The target is a CobW domain-containing protein from Strongyloidea.

Target sequence: MFDVIILNEVTHEISDMAEFFKRLKVLLKENAPIVVLSRPKNPPLPVPESCLLLWRKLAPTREEIIAAAKAAQLNHTSFSAAVPISVDRFEWEKILYSGCFPAVKNTIKCTEKEIRDYCNNISGKVAFEEKLNIFLLKDS

Starting minibinder: SSIEEDYKKAKALYGKAYIAAYQKDKDKNPIFRSPSMRKLRVALLLVLMAYEEYKKSNTPEDRKEFEEAYREFLEAFREFMEELKQ

This is the structural model for those sequences.
């Protein structure tokens, strides 16, 4: 029995989220939460639009996560946080060639041509806010 | 510094750590799987949650909880940045 379960950027890989939450629920101590961290379905990432097509297809909406929690008979609260990122454009280009971020590298993905064409239009630094959605799910 | 300033600083430091780790991971991303990176991610989560509770309650107890979470985050950040120098 666990005091907390943290799901870090995995909701886009779950095919039956309500059933998954039900299975996790039996592993928790009383009043222990499931904490879900996820990117928005439309993340504010400075990437070519084409790189987000698969992510948008696979990622659940906030409402879908909440509906899955309700179907698993879990109470929920949620909030968002924005993490500021600033990086030199050449370093950003290298990050994109490497597949952006490890947790989502197979779903937010660009070709070398797309990266090159996109980054050629950037001067100086790339600055944006990485948005995280946090869901606290508890048995009531 | 204020709670709001500390909250913003924790998020900014995490953003820098994440980019630095990515710049050091050229293949297989071993830095992102390290105990220090996992500890840093959990420490950030605790700061985010404590900030939300303090904003709702505005109590001395929740302020102290945030200050503890922030202090633990700074320690986790220091440990992670030392690992990157290896």
């Amino acid at each position: 029995m666990f005091d907390v379960i943290i799901l870090n950027e995995v909701t886009h890989e779950i095919s039956d989220m309500a059933e998954f939450f039900k299975r996790l629920k039996v592993l928790l101590k009383e009043n222990a939460p499931i904490v879900v961290l996820s990117r928005p379905k439309n993340p504010p990432l400075p990437v070519p639009e084409s790189c987000l097509l698969l992510w948008r297809k696979l990622a659940p909406t906030r409402e879908e996560i909440i509906a899955a929690a309700k179907a698993a008979q879990l109470n929920h609260t949620s909030f968002s946080a924005a993490v500021p990122i600033s990086v030199d454009r050449f370093e950003w280009e290298k990050i994109l060639y490497s597949g952006c971020f490890p947790a989502v590298k197979n779903t937010i993905k660009c070709t070398e041509k797309e990266i090159r064409d996109y980054c050629n239009n950037i001067s100086g630094k790339v600055a944006f806010e990485e948005k995280l959605n946090i869901f606290l799910l508890k048995d009531s | 510094s204020s709670i709001e300033e500390d909250y913003k600083k924790a998020k900014a430091l995490y953003g820098k750590a994440y980019i630095a780790a990515y710049q050091k991971d050229k293949d297989k991303n071993p830095i992102f799987r390290s105990p220090s990176m996992r500890k840093l991610r959990v420490a950030l989560l605790l700061v985010l949650m404590a900030y939300e509770e303090y904003k709702k309650s505005n109590t001395p107890e929740d302020r102290k909880e945030f200050e503890e979470a922030y202090r633990e985050f700074l320690e986790a950040f220091r440990e992670f940045m030392e690992e990157l120098k290896q």

None of these binders was made or tested; their structures and binding effects are all predictions.

## Variant 1: Leu45 to Phe

The bottom line on mutating the binder's leucine 45 to phenylalanine is poorer predicted binding. On the second helix, Leu45 rests against the target's Val35 and Leu37. The larger ring meets target Ile134 and Leu136 instead, the binder shifts, and its Phe32 and Met49 lose their contacts. New contacts elsewhere apparently don't compensate, so leucine stays.

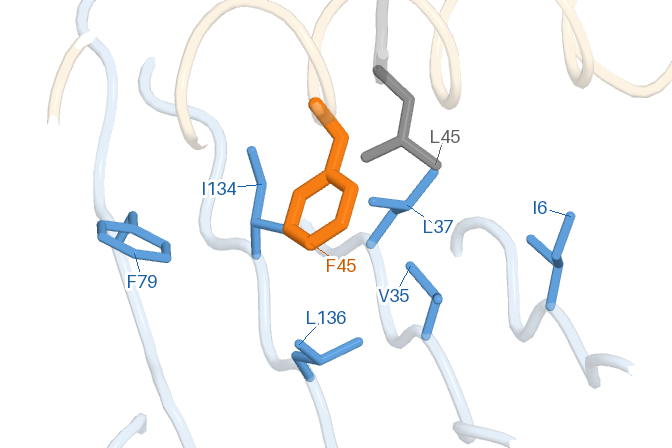
Leucine 45 to phenylalanine near target Val35, Leu37, Ile134 and Leu136, with the old side chain gray, the new one orange and target residues blue. These views use one predicted model apiece and draw its polar contacts as dashes; some don't hold up in repeat predictions, and the text doesn't count them.

## Variant 2: Lys11 to Gln

For lysine 11 to glutamine, predicted binding is far lower. Lys11, on the binder's first helix, hydrogen bonds to the backbone of target Ala82. With glutamine, the binder can't be placed reliably, leaving no contacts to explain the drop. The mutation is discarded.

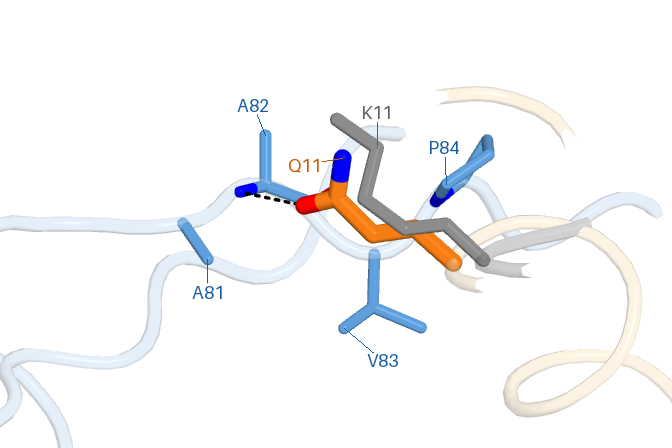
Lysine 11 to glutamine, beside target Ala82 and Val83.

## Variant 3: Gln23 to Glu

Compared with the best design so far, glutamine 23 to glutamate produces looser modelled binding. Both side chains reach from the first helix to target Glu91, but glutamate puts one negative charge beside another. Repulsion is the likely cost, and glutamine stays.

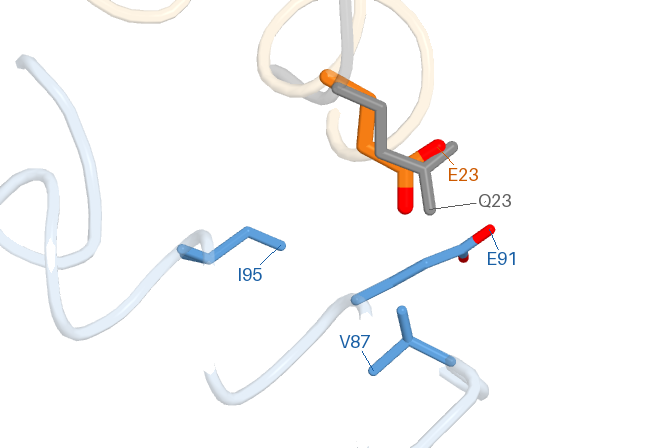
Glutamine 23 to glutamate, near target Glu91 and Ile95.

## Variant 4: Tyr22 to Glu

Tyrosine 22 to glutamate, also on the first helix, leaves predicted binding about where it was. Tyrosine touches the target's Ile95, Ser98, Cys100, Phe101 and Pro102, hydrogen bonding to the backbones of Ile95 and Cys100. Glutamate keeps only the packing against Ile95 and Phe101. The contacts don't explain why this costs so little, and the mutation isn't kept.

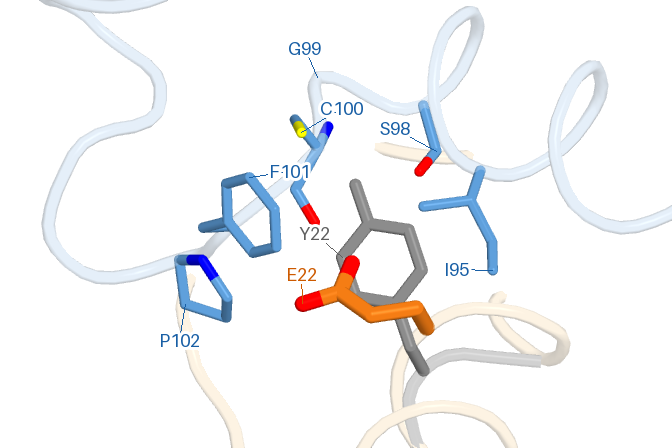
Tyrosine 22 to glutamate, with target Ile95, Cys100, Phe101 and Pro102.

## Variant 5: Gln23 to Tyr

The glutamine 23 to tyrosine variant's affinity is estimated to be close to that of the best design so far. The ring still touches target Glu91 and adds Lys94, while binder Lys26 reaches target Ser98. The extra contact brings no clear gain, so the starting design stands.

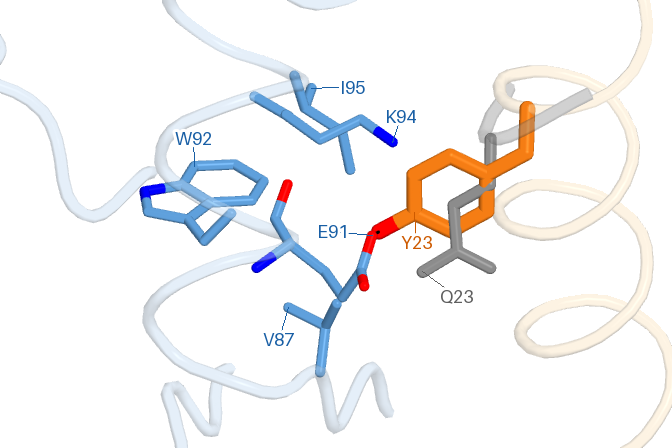
Glutamine 23 to tyrosine, beside target Glu91 and Lys94.

## Variant 6: Gln23 to Leu

At the same position, glutamine 23 to leucine is predicted to favor binding. Leucine keeps the contact with target Glu91 and also meets Ile95, which neither glutamate nor tyrosine did. Pairing these two nonpolar side chains probably helps by shielding both from water. Leu23 is carried forward.

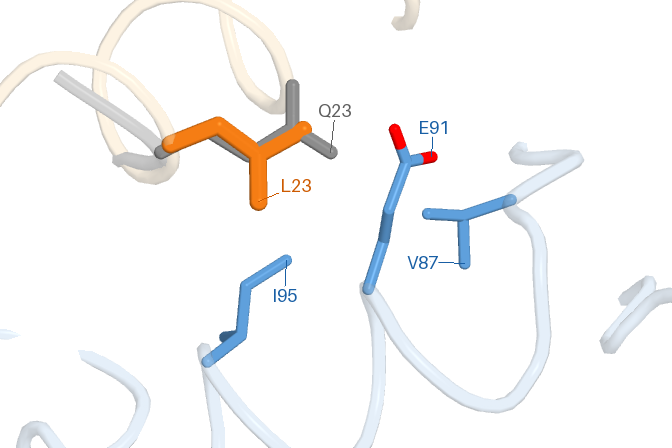
Glutamine 23 to leucine, with target Val87, Glu91 and Ile95.

## Variant 7: Glu52 to Lys

The verdict on glutamate 52 to lysine is poorer predicted binding. Glu52, on the binder's second helix, lies against target Phe79, whereas lysine only grazes the ring. Charged side chains can supply packing too, and losing it may matter here, though the charge reversal could also contribute. Glutamate stays.

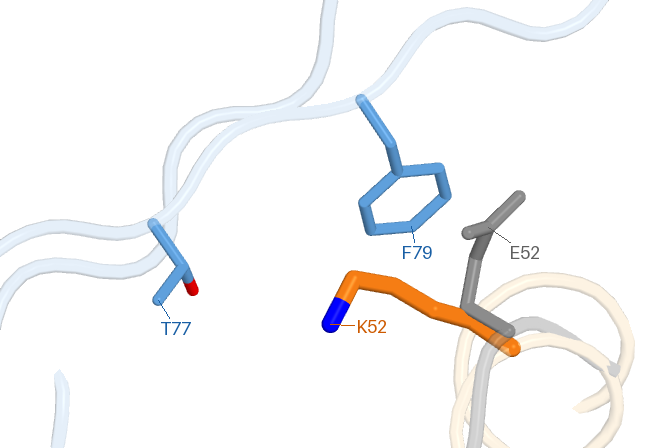
Glutamate 52 to lysine, near target Thr77 and Phe79.

## Variant 8: Ala12 to Asp

With alanine 12 to aspartate, computed binding holds steady. Either residue on the first helix merely brushes target Pro84, so the added charge probably stays exposed to water. Binder Leu45 picks up target Ile6 without evident benefit, and alanine remains.

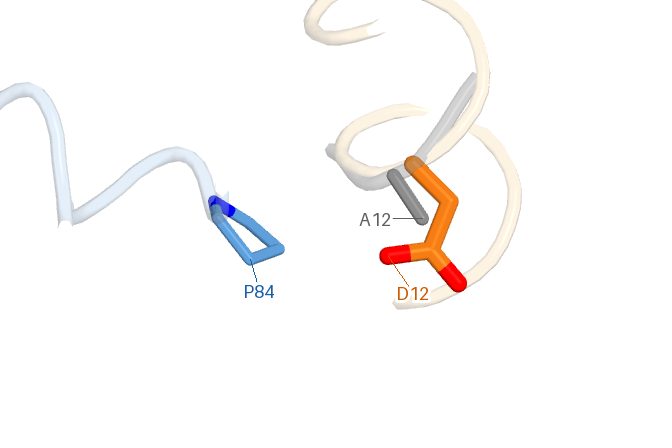
Alanine 12 to aspartate, beside target Pro84.

## Variant 9: Leu23 to His

Set against the best design so far, leucine 23 to histidine gives much looser predicted binding. Histidine hydrogen bonds to target Glu91, and binder Arg41 gains a hydrogen bond to target Asn8, but leucine's contact with target Ile95 is gone. Nonpolar packing seems to be worth more here than the new polar bonds. Leucine stays.

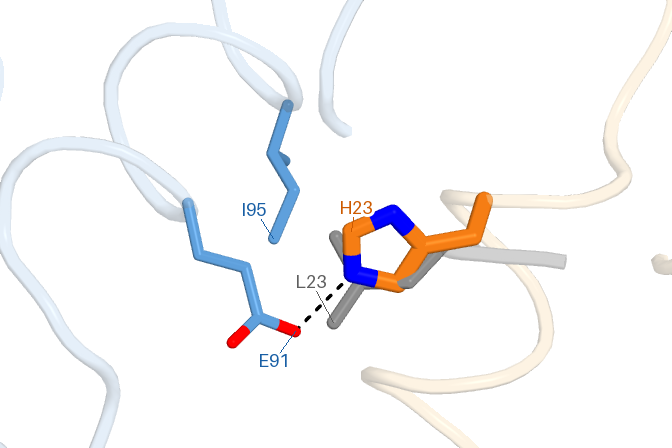
Leucine 23 to histidine, with target Glu91 and Ile95.

## Variant 10: Ile19 to Phe

Mutating isoleucine 19 to phenylalanine shifts predicted binding sharply for the worse. From the binder's first helix, Ile19 nestles among the target's Ile85, Val87 and Ile95. The variant yields no trustworthy bound arrangement, so it is only an inference that the ring is too bulky for this hydrophobic patch. Isoleucine is retained.

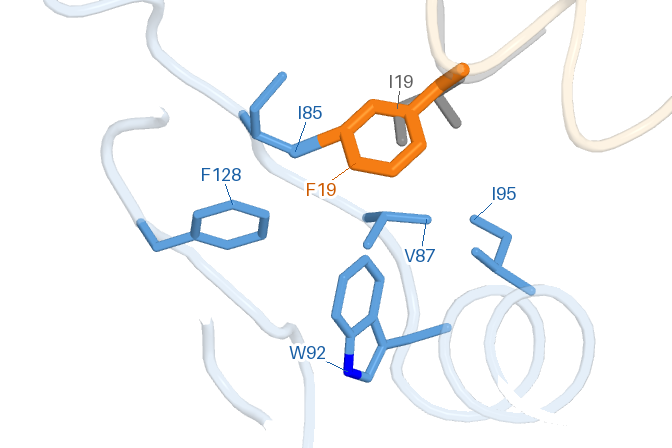
Isoleucine 19 to phenylalanine, near target Ile85, Val87 and Ile95.

## Variant 11: Ala12 to Phe

The estimated affinity of the alanine 12 to phenylalanine variant roughly matches that of the best design so far. Even a large ring hardly reaches target Pro84. Together with the aspartate result, this suggests a position on the fringe of the interface. Alanine stays.

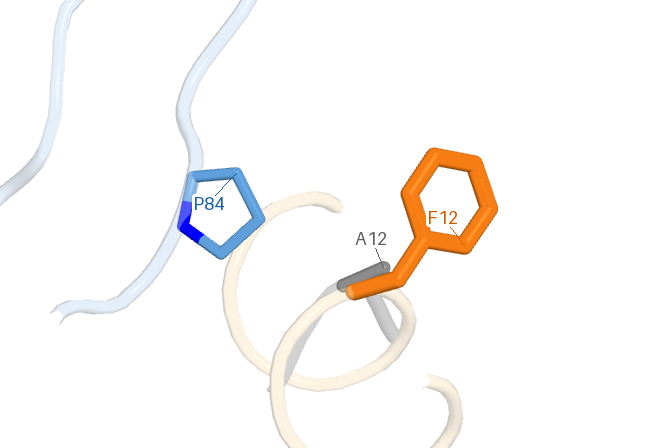
Alanine 12 to phenylalanine, next to target Pro84.

## Variant 12: Tyr22 to Arg

Tyrosine 22 to arginine favors modelled binding. In the best design so far, tyrosine contacts target Ile95, Cys100 and Pro102 and hydrogen bonds to the Cys100 backbone. Arginine preserves that bond and trades Pro102 for Phe101. Its long, positively charged side chain may suit the aromatic ring and backbone of this target loop, although touching Phe101 can't be the whole story, since glutamate did that too. Arg22 joins Leu23 in the design.

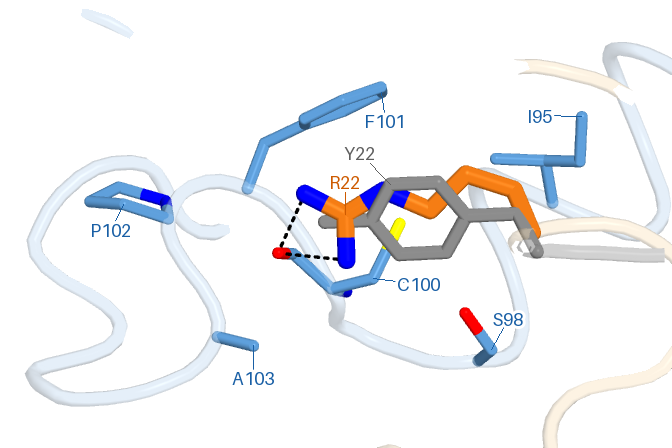
Tyrosine 22 to arginine, with target Ile95, Cys100, Phe101 and Pro102.

## Variant 13: Lys11 to Leu

The upshot of lysine 11 to leucine is improved predicted binding. Leucine gives up the backbone hydrogen bond to target Ala82 and settles against Ala82 and Val83, while binder Arg22 gains target Pro102. These nonpolar strand residues appear to reward a nonpolar partner, which would also fit glutamine's poor showing. Leu11 is carried forward.

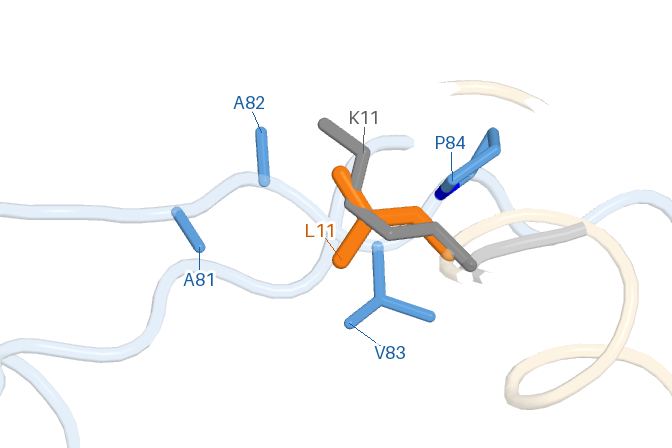
Lysine 11 to leucine, beside target Ala82 and Val83.

## Variant 14: Lys26 to Ala

For lysine 26 to alanine, in a binder loop, predicted binding is steady. Lysine has no consistent target partner in this design. Alanine touches target Lys94, which also forms a salt bridge with binder Asp27, but binder Arg22 loses its packing and hydrogen bond with target Cys100. The gains and losses may cancel, and lysine stays.

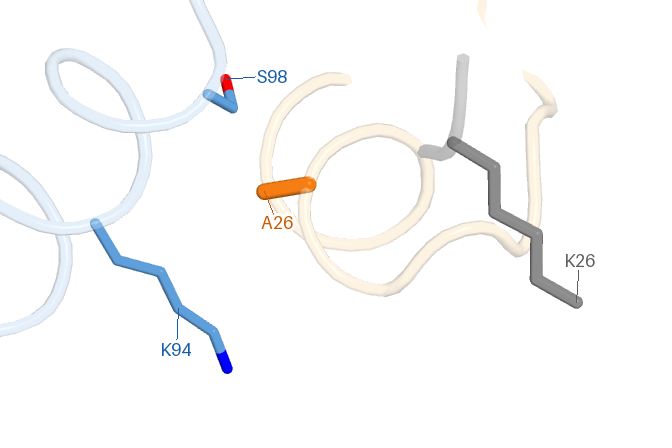
Lysine 26 to alanine near target Lys94 and Ser98, with the old binder laid onto the new pose.

## Variant 15: Leu48 to Tyr

Relative to the best design so far, leucine 48 to tyrosine produces far looser computed binding. Both residues reach from the second helix to target Phe79 and Ala81, but with tyrosine the binder moves. Despite new contacts elsewhere, its Leu11, Arg22 and Leu45 lose target Ala82, Pro102 and Ile6, respectively. The bigger side chain probably forces a poorer overall fit, so leucine remains.

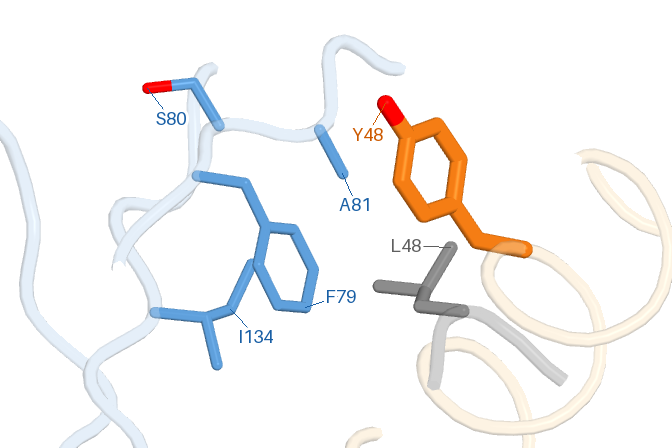
Leucine 48 to tyrosine, with target Phe79 and Ala81.

## Variant 16: Met49 to Ile

Placed in the best design so far, methionine 49 to isoleucine leaves predicted binding essentially unchanged. Either side chain on the second helix meets target Leu136, and binder Val42 now touches target Ile6. The site seems to accept both hydrophobic shapes, and methionine is kept.

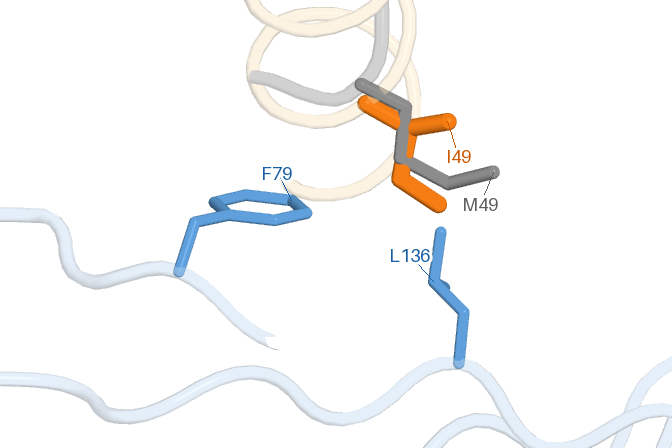
Methionine 49 to isoleucine, near target Phe79 and Leu136.

## Variant 17: Arg22 to Lys

The arginine 22 to lysine variant's affinity is expected to be close to that of the best design so far. Lysine holds on to target Ile95 and Pro102 but loses Phe101 and Cys100, including the hydrogen bond, and binder Leu45 loses target Ile6. A long, positive side chain may therefore matter more than that particular bond. Arginine stays.

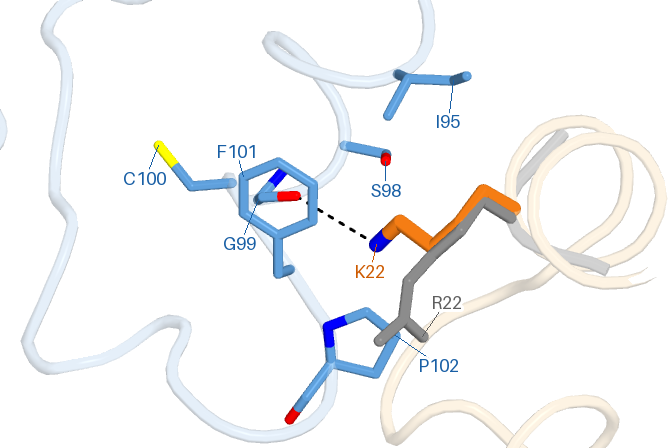
Arginine 22 to lysine, with target Ile95, Cys100, Phe101 and Pro102.

## What this target wants

The best design overall combines lysine 11 to leucine, tyrosine 22 to arginine and glutamine 23 to leucine. Its predicted binding is far better than the starting design's, and its interface is modelled with confidence.

Final sequence: SSIEEDYKKALALYGKAYIAARLKDKDKNPIFRSPSMRKLRVALLLVLMAYEEYKKSNTPEDRKEFEEAYREFLEAFREFMEELKQ

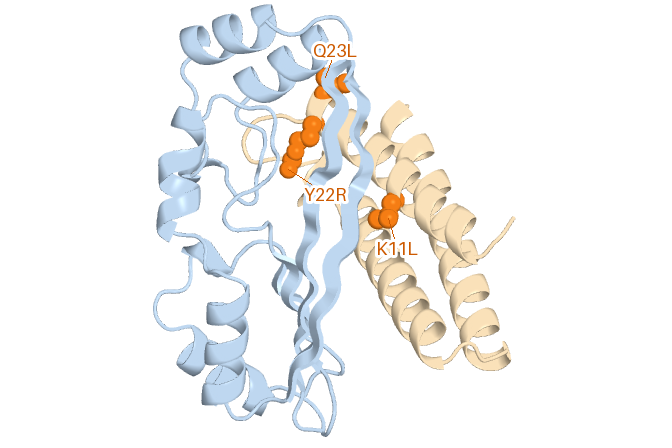
The final complex, with the target pale blue, the binder pale orange and the side chains that differ from the start as orange spheres.

The predictions favor a largely hydrophobic face built from medium-sized side chains. On the binder's first helix, Leu11 covers target Ala82 and Val83, Ile19 fits among target Ile85, Val87 and Ile95, and Leu23 also reaches Ile95. Position 22 does best with arginine or lysine, lying along the target loop around Pro102.

On the second helix, Leu45 meets target Ile6, Val35 and Leu37, Leu48 and Glu52 share target Phe79, and either methionine or isoleucine at 49 covers target Leu136. Binder Tyr14 also touches target Val83, and binder Asn29 and Phe32 touch target Pro102, but none was varied. Mutations at binder positions 12 and 26 make little difference.

The predictions argue against the aromatic replacements tried at binder positions 19, 45 and 48, and against glutamine at 11, glutamate or histidine at 23, and lysine at 52. On this surface, they generally favor well-fitted nonpolar packing over extra bulk or an extra hydrogen bond.